Fitting a nanobody to an acidic site on an FeS cluster biogenesis protein

The chemical problem at this site was a surface crowded with glutamate and aspartate, with only a few hydrophobic side chains among its strands and loops. Carboxylates and backbone groups are costly to strip of water, so a binder had to give them new partners or leave them exposed. The target was an FeS cluster biogenesis domain-containing protein from Fictibacillus, and the binder was a nanobody, numbered sequentially along its chain. Every structure and binding outcome here came from prediction, and nothing was measured.

Target sequence: MNIKWSGKAREAVNEWLDKKDGVLKLKYDTEGCGCLVSGISALWLVPEPEENDVLAEGADPEIYYDKTTAVFFDENLLIDTNTSGSFVLKSESQILNSRMKLFSSAQ

Starting nanobody: QVQLVESGGGLVQAGGSLRLSCAASRRISSSLPMAWFRQAPGKEREFVAKIKGSGSSTTYGDSVKGRFTISRDKGKNTVYLQMDSLKPEDTAVYYCAASRIVSAGTSPDEYDYWGQGTQVTVSS

Folding the sequences together gives this model.
């Protein structure tokens, strides 16, 4: 899976990451909706990658994703910002999340 | 995106030692495996050694265990293969590889980035 940052998104995430430790992970998160078949993409800062994780191609800063949930995304992704400063996850054909949140894991 | 360049190959007598180096064009996360493979003429690529973490997780092929040592520098840009007690059957092209898969094992198919190889020839 290839993931790119837009210029504005890259600046925003690097500012947010300043003096923080960990790695970014793109998750398909069902916790916020309570639905097993429907979920929400989100970025998480986690201490380290997990066993099922794969490093996405193209992203700087680097993004990991869980290969077992990769089916819920597309092969080529762009992370952009909207006018409110939130992250937007896009594919070539559609917006996958227009207000993608960035979480910091306590663990 | 990552380029790997091997060095340190050459001709050595049986019982001798060589140290191979693999330089990465950029820093590679310690959570991602790096490995050495080798290929003798007419044979498939054979797993030699894998390193993950800061050097706390290493795996060796049965034919080299106890003779070869994989290590990595603190900057995580360079991986080494110390080869001791070399035998003629160790003669091969040695390849450095890196994976994007955290759980990559001993299969070449799990590795995404490859060097061009360095020749090791062990004479009897």
């Amino acid at each position: 899976m290839n993931i790119k940052w837009s210029g504005k998104a890259r600046e925003a995430v690097n500012e947010w990451l300043d003096k923080k430790d960990g790695v970014l992970k793109l998750k398909y998160d069902t916790e916020g909706c309570g639905c097993l078949v429907s979920g929400i993409s989100a970025l998480w800062l986690v201490p380290e990658p997990e066993e099922n994780d794969v490093l996405a191609e193209g992203a700087d800063p680097e993004i990991y994703y869980d290969k077992t949930t990769a089916v819920f995304f597309d092969e080529n992704l762009l992370i952009d910002t909207n006018t409110s400063g939130s992250f937007v996850l896009k594919s070539e054909s559609q917006i996958l999340n227009s207000r993608m949140k960035l979480f910091s894991s306590a663990q | 995106q990552v380029q790997l360049v091997e060095s340190g190959g050459g001709l050595v007598q049986a019982g001798g030692s060589l140290r191979l180096s693999c330089a990465a064009s950029r820093r590679i996360s310690s959570s991602l495996p790096m490995a050495w493979f080798r290929q003798a003429p007419g044979k498939e690529r054979e797993f030699v050694a894998k390193i993950k973490g800061s050097g706390s997780s290493t795996t060796y092929g049965d034919s080299v265990k106890g003779r070869f040592t994989i290590s990595r520098d603190k900057g995580k840009n360079t991986v080494y293969l110390q080869m001791d007690s070399l035998k003629p059957e160790d003669t091969a092209v040695y390849y450095c590889a890196a994976s994007r898969i955290v759980s990559a094992g001993t299969s070449p198919d799990e590795y995404d980035y490859w060097g061009q190889g360095t020749q090791v020839t062990v004479s009897s």

In the starting model, the nanobody's CDR3 ran along target residues Glu50 to Glu57, while its CDR1 reached the target's Pro49, Leu55 and Tyr64. Each mutant was built on and compared with the reference, meaning the best design up to that point.

The first mutant had tryptophan in place of Leu32, a CDR1 residue that rested against the target's Leu55. The prediction was a far worse binder. No reliable bound arrangement emerged, so I could only infer that the indole was too large for the space leucine had filled.

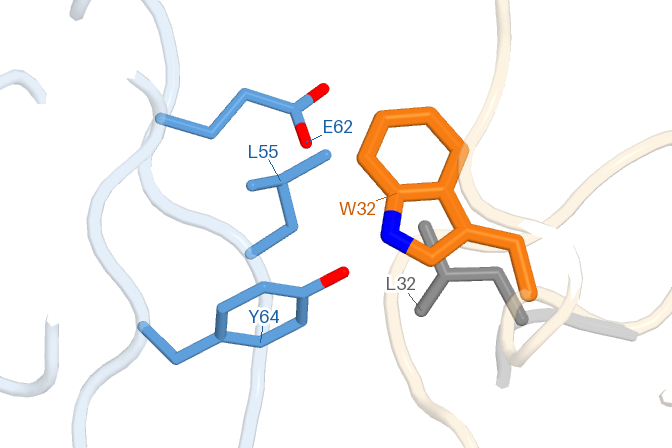
Tryptophan in place of Leu32, laid onto the earlier design's pose near target Leu55, Glu62 and Tyr64, with the old side chain gray, the new one orange and target residues blue. In every panel, a dashed line is a polar contact in that particular model; the discussion ignores those that don't recur across predictions.

Next came tyrosine in place of Ser103 in CDR3, where serine touched the target's Glu51 and hydrogen-bonded to its backbone. Per the model, this probably lowered affinity a great deal. The complex could not be placed with confidence, perhaps because a ring had no room so close to the target's main chain.

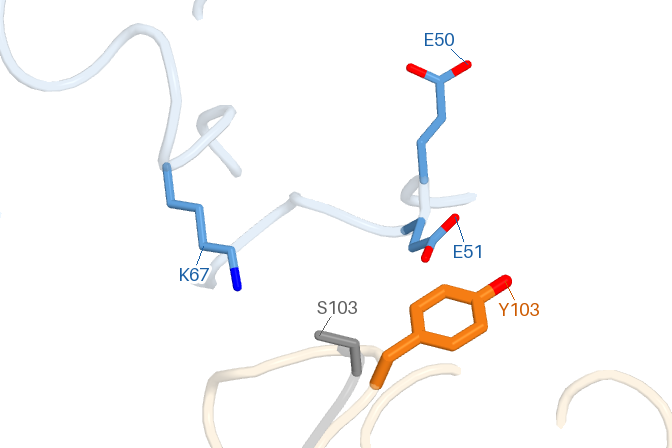
Tyrosine in place of Ser103, with target Glu50, Glu51 and Lys67.

A double mutant in CDR3 put serine in place of Arg100 and asparagine in place of Tyr113. The arginine lay against the target's Val54, Leu55 and Glu57, made hydrogen bonds to the Leu55 backbone and formed a salt bridge with Glu57, which the tyrosine only grazed. Under these mutations, predicted affinity fell steeply. No dependable pose remained. Losing the well-connected arginine seemed the likelier cause, but the two changes could not be separated.

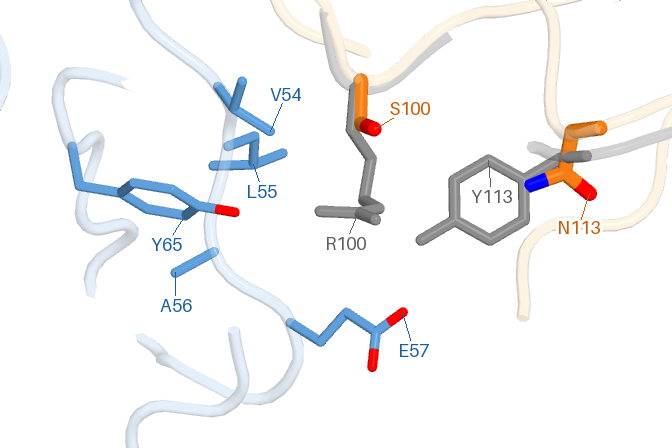
Serine in place of Arg100 and asparagine in place of Tyr113, with target Val54, Leu55 and Glu57.

Valine in place of Arg100 changed that same residue, with its contacts from target Val54 to Glu57, on its own. The result was a much worse predicted binder, again without a convincing complex. A short, branched hydrocarbon presumably could supply neither arginine's reach nor its polar interactions. The starting design remained the reference.

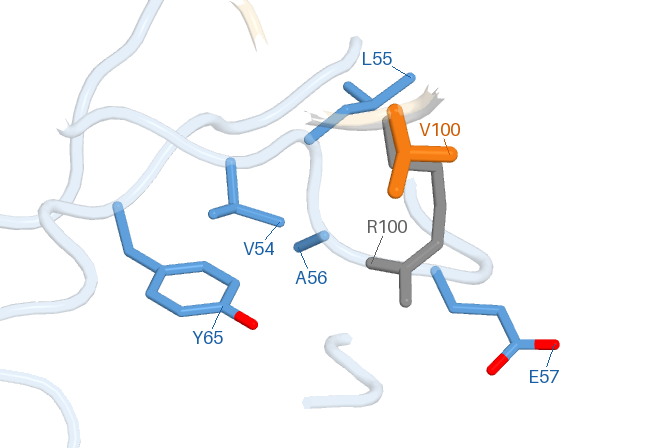
Valine in place of Arg100, with target Val54, Leu55 and Glu57.

Leucine in place of Ile101 altered a CDR3 side chain that sat against the target's Val54. By the model's account, it probably boosted affinity. The leucine leaned instead on Lys67, in a target helix, and moving the branch one carbon outward may have let it meet the hydrocarbon part of that lysine. This mutant became the reference, and in it the nanobody's Arg100 no longer showed its salt bridge.

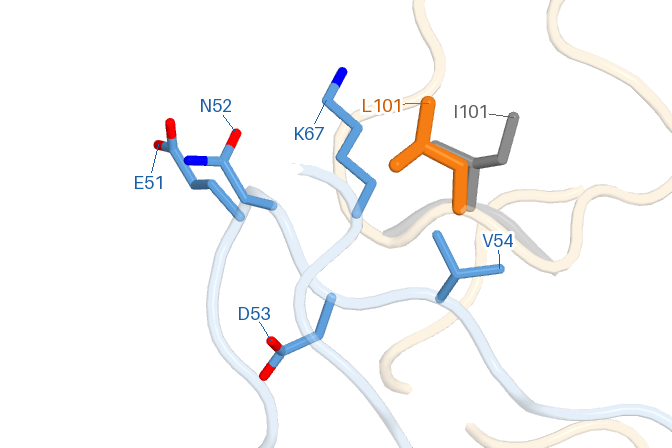
Leucine in place of Ile101, with target Asn52, Val54 and Lys67.

Tyrosine in place of Arg100 followed, with the arginine still touching the target's Val54, Leu55 and Glu57 and hydrogen-bonding to the Leu55 backbone. Computed affinity went down. Tyrosine kept the bond between main chains and touched Leu55 and Glu57, and the nanobody's Tyr113 gained a hydrogen bond to Glu57. The Val54 contact and the side-chain bond to Leu55 were gone, however, which may have outweighed that gain.

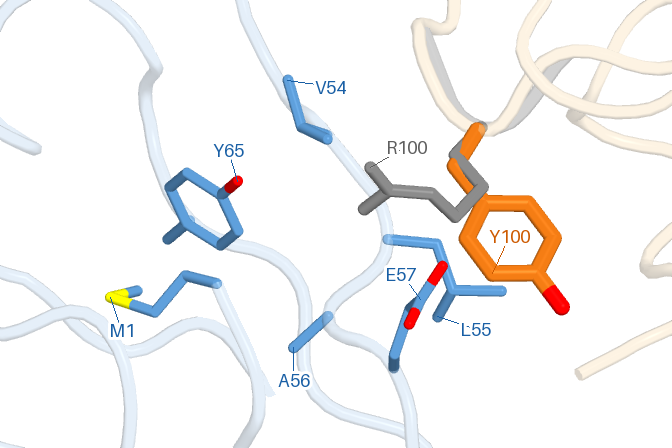
Tyrosine in place of Arg100, with target Val54, Leu55 and Glu57.

In CDR1, methionine in place of Ser29 replaced a residue that hydrogen-bonded to the target's Tyr64. The model indicated a worse binder. Methionine lay against the target's Glu62 instead, and exchanging a hydrogen bond for a greasy contact beside a carboxylate was plausibly a poor trade.

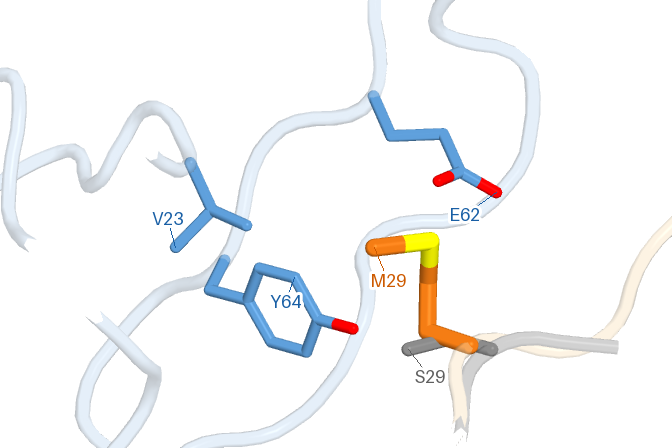
Methionine in place of Ser29, with target Val23, Glu62 and Tyr64.

Lysine in place of Arg100 kept the positive charge where arginine spanned the target's Val54, Leu55 and Glu57. According to the model, it probably lowered affinity. Lysine formed a salt bridge with Glu57 and kept the main-chain bond and packing with Leu55, but it lost Val54 and the side-chain bond to the Leu55 backbone. Charge alone apparently could not stand in for the broad guanidinium group and its several hydrogen-bond donors.

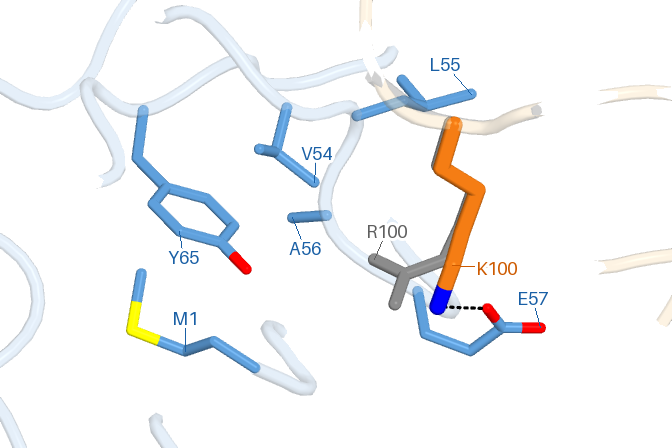
Lysine in place of Arg100, with target Val54, Leu55 and Glu57.

Another mutant carried leucine in place of Ser103, which in this reference touched the target's Glu51 and bonded to its backbone through both main chain and side chain. Under this mutation, modelled affinity dropped sharply. As with tyrosine, no trustworthy pose was found, suggesting that bulk was unwelcome here whether aromatic or aliphatic.

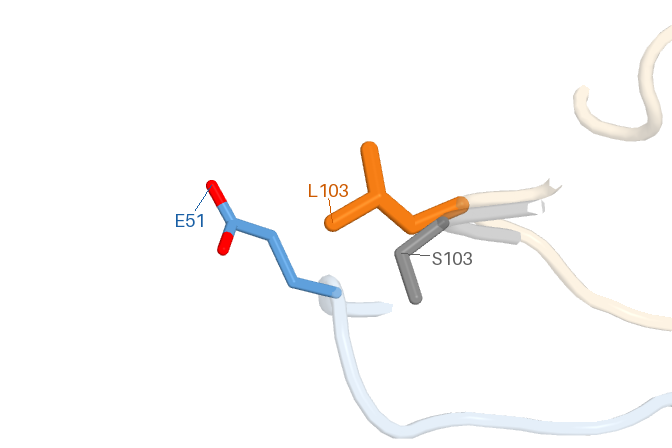
Leucine in place of Ser103, with target Glu51.

Proline in place of Val102 changed a CDR3 residue that nestled among the target's Pro49, Glu50, Glu51 and Asp53 and shared a backbone hydrogen bond with Asp53. This gave a far worse binder in the prediction, with no well-defined complex. Proline lacks an amide hydrogen and restricts the chain, so it may have disrupted the pairing of the two backbones.

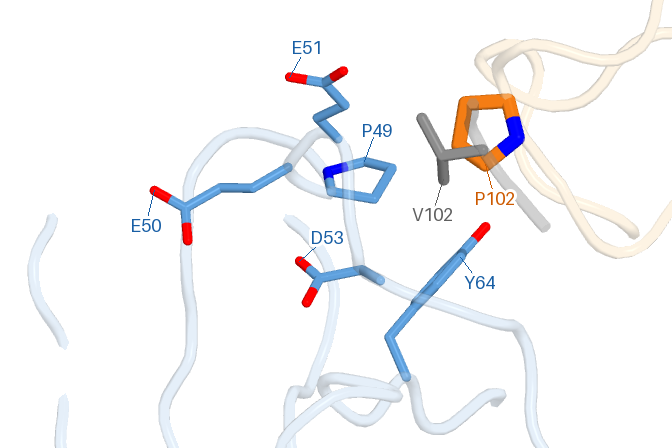
Proline in place of Val102, with target Pro49, Glu50, Glu51 and Asp53.

Two mutations then came together, glycine in place of Ser56 and glycine in place of Ser103. The former serine, in CDR2, had no consistent target contact, while the latter touched and hydrogen-bonded to the target's Glu51. Per the model, the pair probably raised affinity. Gly56 also made no regular contact, and Gly103 kept just the main-chain bond to Glu51. Elsewhere, the nanobody's Lys52 gained a salt bridge to Glu51, its Leu101 reached target Asn52, and its Val102 reached target Tyr64. The loops may have settled more closely, though neither glycine could be credited alone. Both were carried into the new reference.

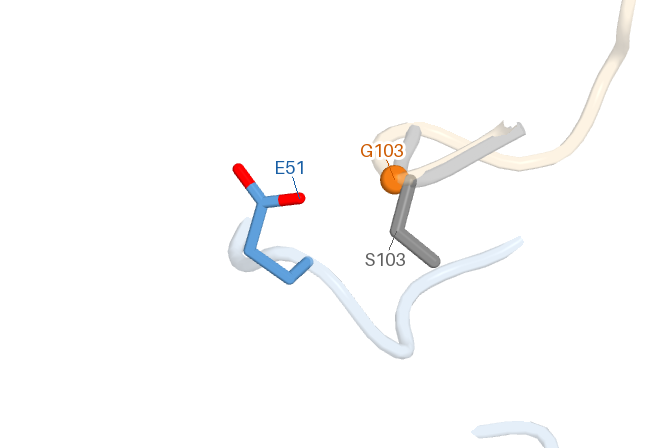
Glycine in place of Ser103, with target Glu51.

Glutamine in place of Leu32 put a polar group where leucine met the target's Leu55. With it, predicted affinity declined. Glutamine still touched Leu55, so the likely difference was the quality of the contact, since an amide gives up water for little return beside a hydrocarbon.

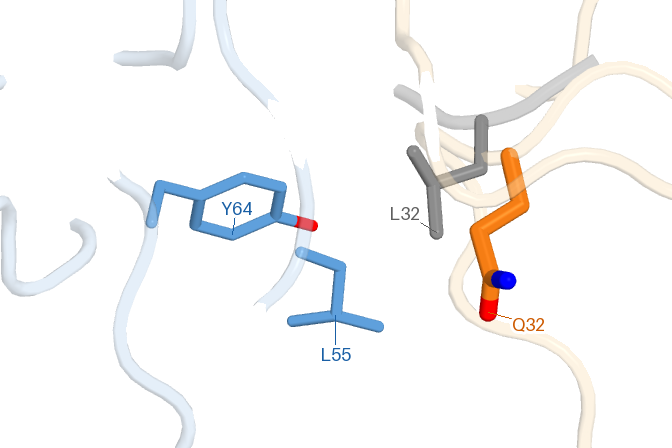
Glutamine in place of Leu32, with target Leu55 and Tyr64.

Alanine in place of Gly103 added one methyl group to a residue whose only contact was its backbone bond with the target's Glu51. The computed outcome was a much worse binder. Alanine kept that bond and touched Glu51, but the nanobody's Leu101 lost target Asn52. The methyl may have nudged the loop or disfavored a conformation open to glycine. Serine had perhaps offset a similar cost with its hydroxyl bond.

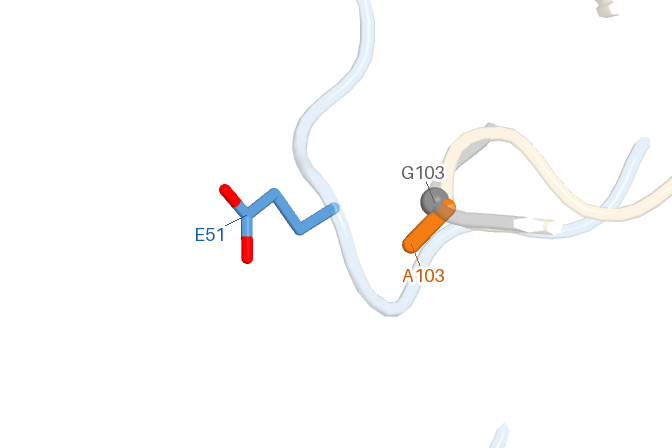
Alanine in place of Gly103, with target Glu51.

Phenylalanine in place of Val102 enlarged a residue now surrounded by the target's Pro49, Glu50, Glu51, Asp53 and Tyr64. The model suggested that this probably weakened affinity. The backbone bond to Asp53 survived, but the ring lay against target Glu48, Pro49 and Glu50 and gave up valine's other packing. The nanobody's Ser29 gained a hydrogen bond to Glu62 and its Leu32 met Tyr64, while its Arg100 stopped packing against Leu55. The ring seemed too large for valine's niche, shifting the interface around it.

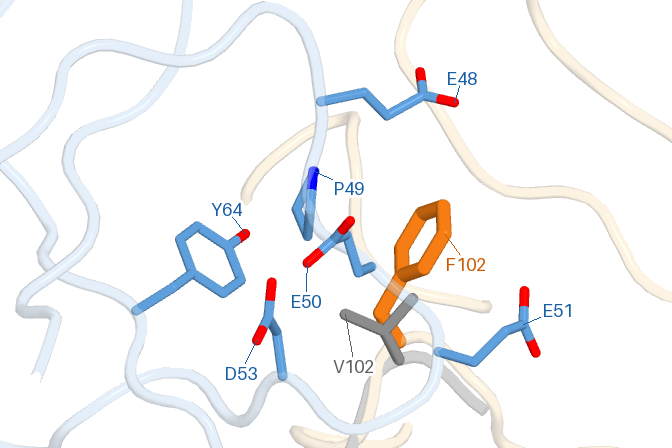
Phenylalanine in place of Val102, with target Glu48, Pro49, Glu50, Asp53 and Tyr64.

Glutamine in place of Arg100 offered a neutral polar side chain where arginine touched the target's Val54, Leu55 and Glu57. Under this mutation, expected affinity went down. Glutamine preserved both kinds of hydrogen bond to the Leu55 backbone and added one to Glu57, yet it missed Val54. Hydrogen bonding was apparently not enough without arginine's length and charge.

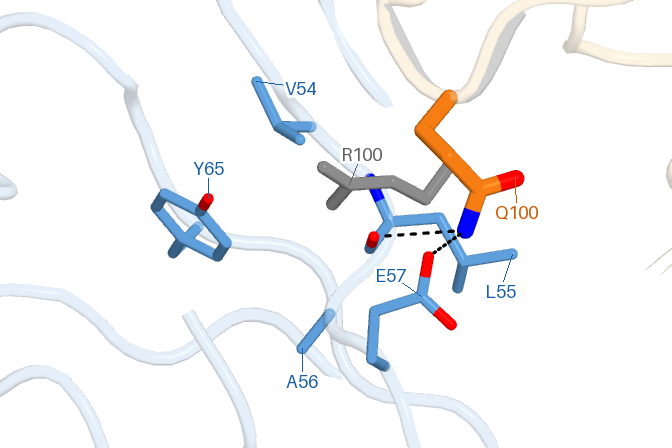
Glutamine in place of Arg100, with target Val54, Leu55 and Glu57.

Histidine in place of Ser31 changed a CDR1 residue that touched only the target's Pro49. The prediction was a better binder. Histidine kept Pro49 and extended to target Glu48, and its flat, polar ring plausibly covered more of the proline while remaining compatible with the acid next door. This mutant became the reference.

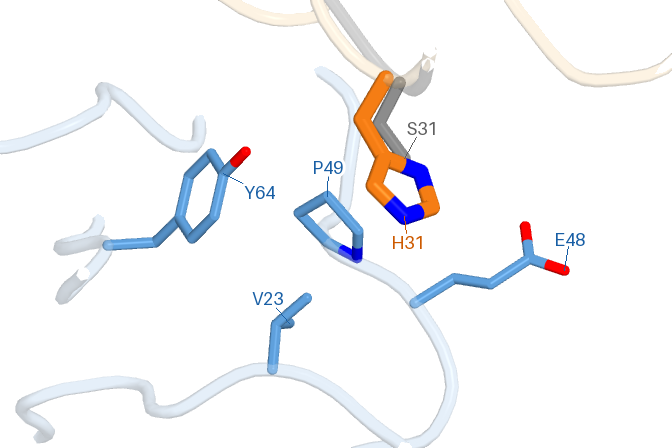
Histidine in place of Ser31, with target Glu48 and Pro49.

Phenylalanine in place of Leu32 again varied the side chain facing the target's Leu55. Per the model, it probably reduced affinity substantially. The ring touched both Leu55 and Tyr64 of the target, and the nanobody's Leu101 picked up Val54, so the contacts did not explain the loss. Together with tryptophan, the result suggested that an aromatic ring fitted poorly here.

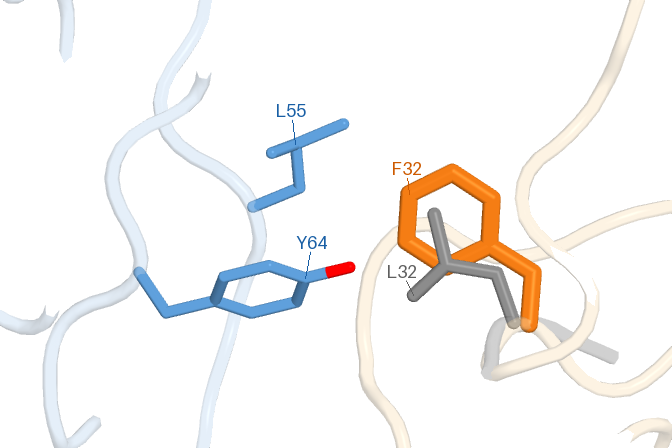
Phenylalanine in place of Leu32, with target Leu55 and Tyr64.

A further mutant combined methionine in place of Leu32 with histidine in place of Arg100. The leucine rested on the target's Leu55, while the arginine touched Val54 and Glu57 and bonded to the Leu55 backbone. Under the pair, predicted affinity fell a long way. Methionine still met Leu55, and His100 kept the backbone bonds and touched Leu55 and Glu57, but not Val54. The nanobody's His31 left target Glu48 and gained Val23 and Tyr64, and its Ser29 bonded to Glu62. CDR1 may have slipped, but neither mutation could be singled out as the cause.

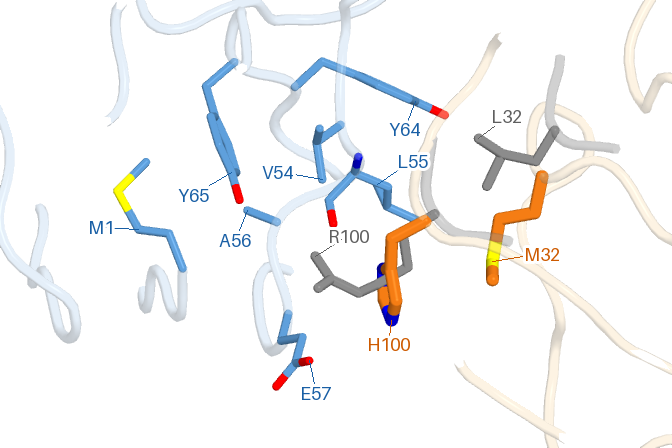
Methionine in place of Leu32 and histidine in place of Arg100, with target Val54, Leu55, Glu57 and Tyr64.

The best design overall was therefore the reference carrying histidine in place of Ser31, glycine in place of Ser56, leucine in place of Ile101 and glycine in place of Ser103. It was predicted to bind far better than the starting nanobody, and its interface was modelled with confidence.

Final nanobody: QVQLVESGGGLVQAGGSLRLSCAASRRISSHLPMAWFRQAPGKEREFVAKIKGSGGSTTYGDSVKGRFTISRDKGKNTVYLQMDSLKPEDTAVYYCAASRLVGAGTSPDEYDYWGQGTQVTVSS

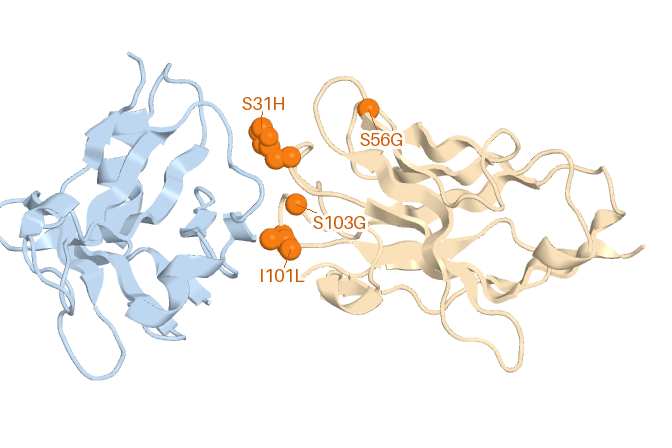
The whole final complex, with the target pale blue, the nanobody pale orange and the side chains that differ from the start as orange spheres.

Taken together, the predictions favored a CDR3 whose backbone paired with the target's at Leu55, Asp53 and Glu51, through nanobody positions 100, 102 and 103. They favored arginine at 100 to reach from target Val54 to Glu57, leucine at 101 against Asn52 and Lys67, compact valine at 102, and glycine at 103, which arrived alongside glycine at 56. Around that core, the preferred nanobody had serine at 29 bonding to target Tyr64, histidine at 31 over Glu48 and Pro49, leucine at 32 against Leu55, and lysine at 52 paired with Glu51.

The predictions argued against aromatic rings or glutamine at 32, methionine at 29, proline or phenylalanine at 102, and hydrocarbon or aromatic side chains at 103, even a lone methyl. No replacement tried for Arg100 matched it, including lysine with its salt bridge. On this acidic surface, the models favored side chains that fitted around the backbone pairing, and an extra contact or charge pair did not by itself make a better design.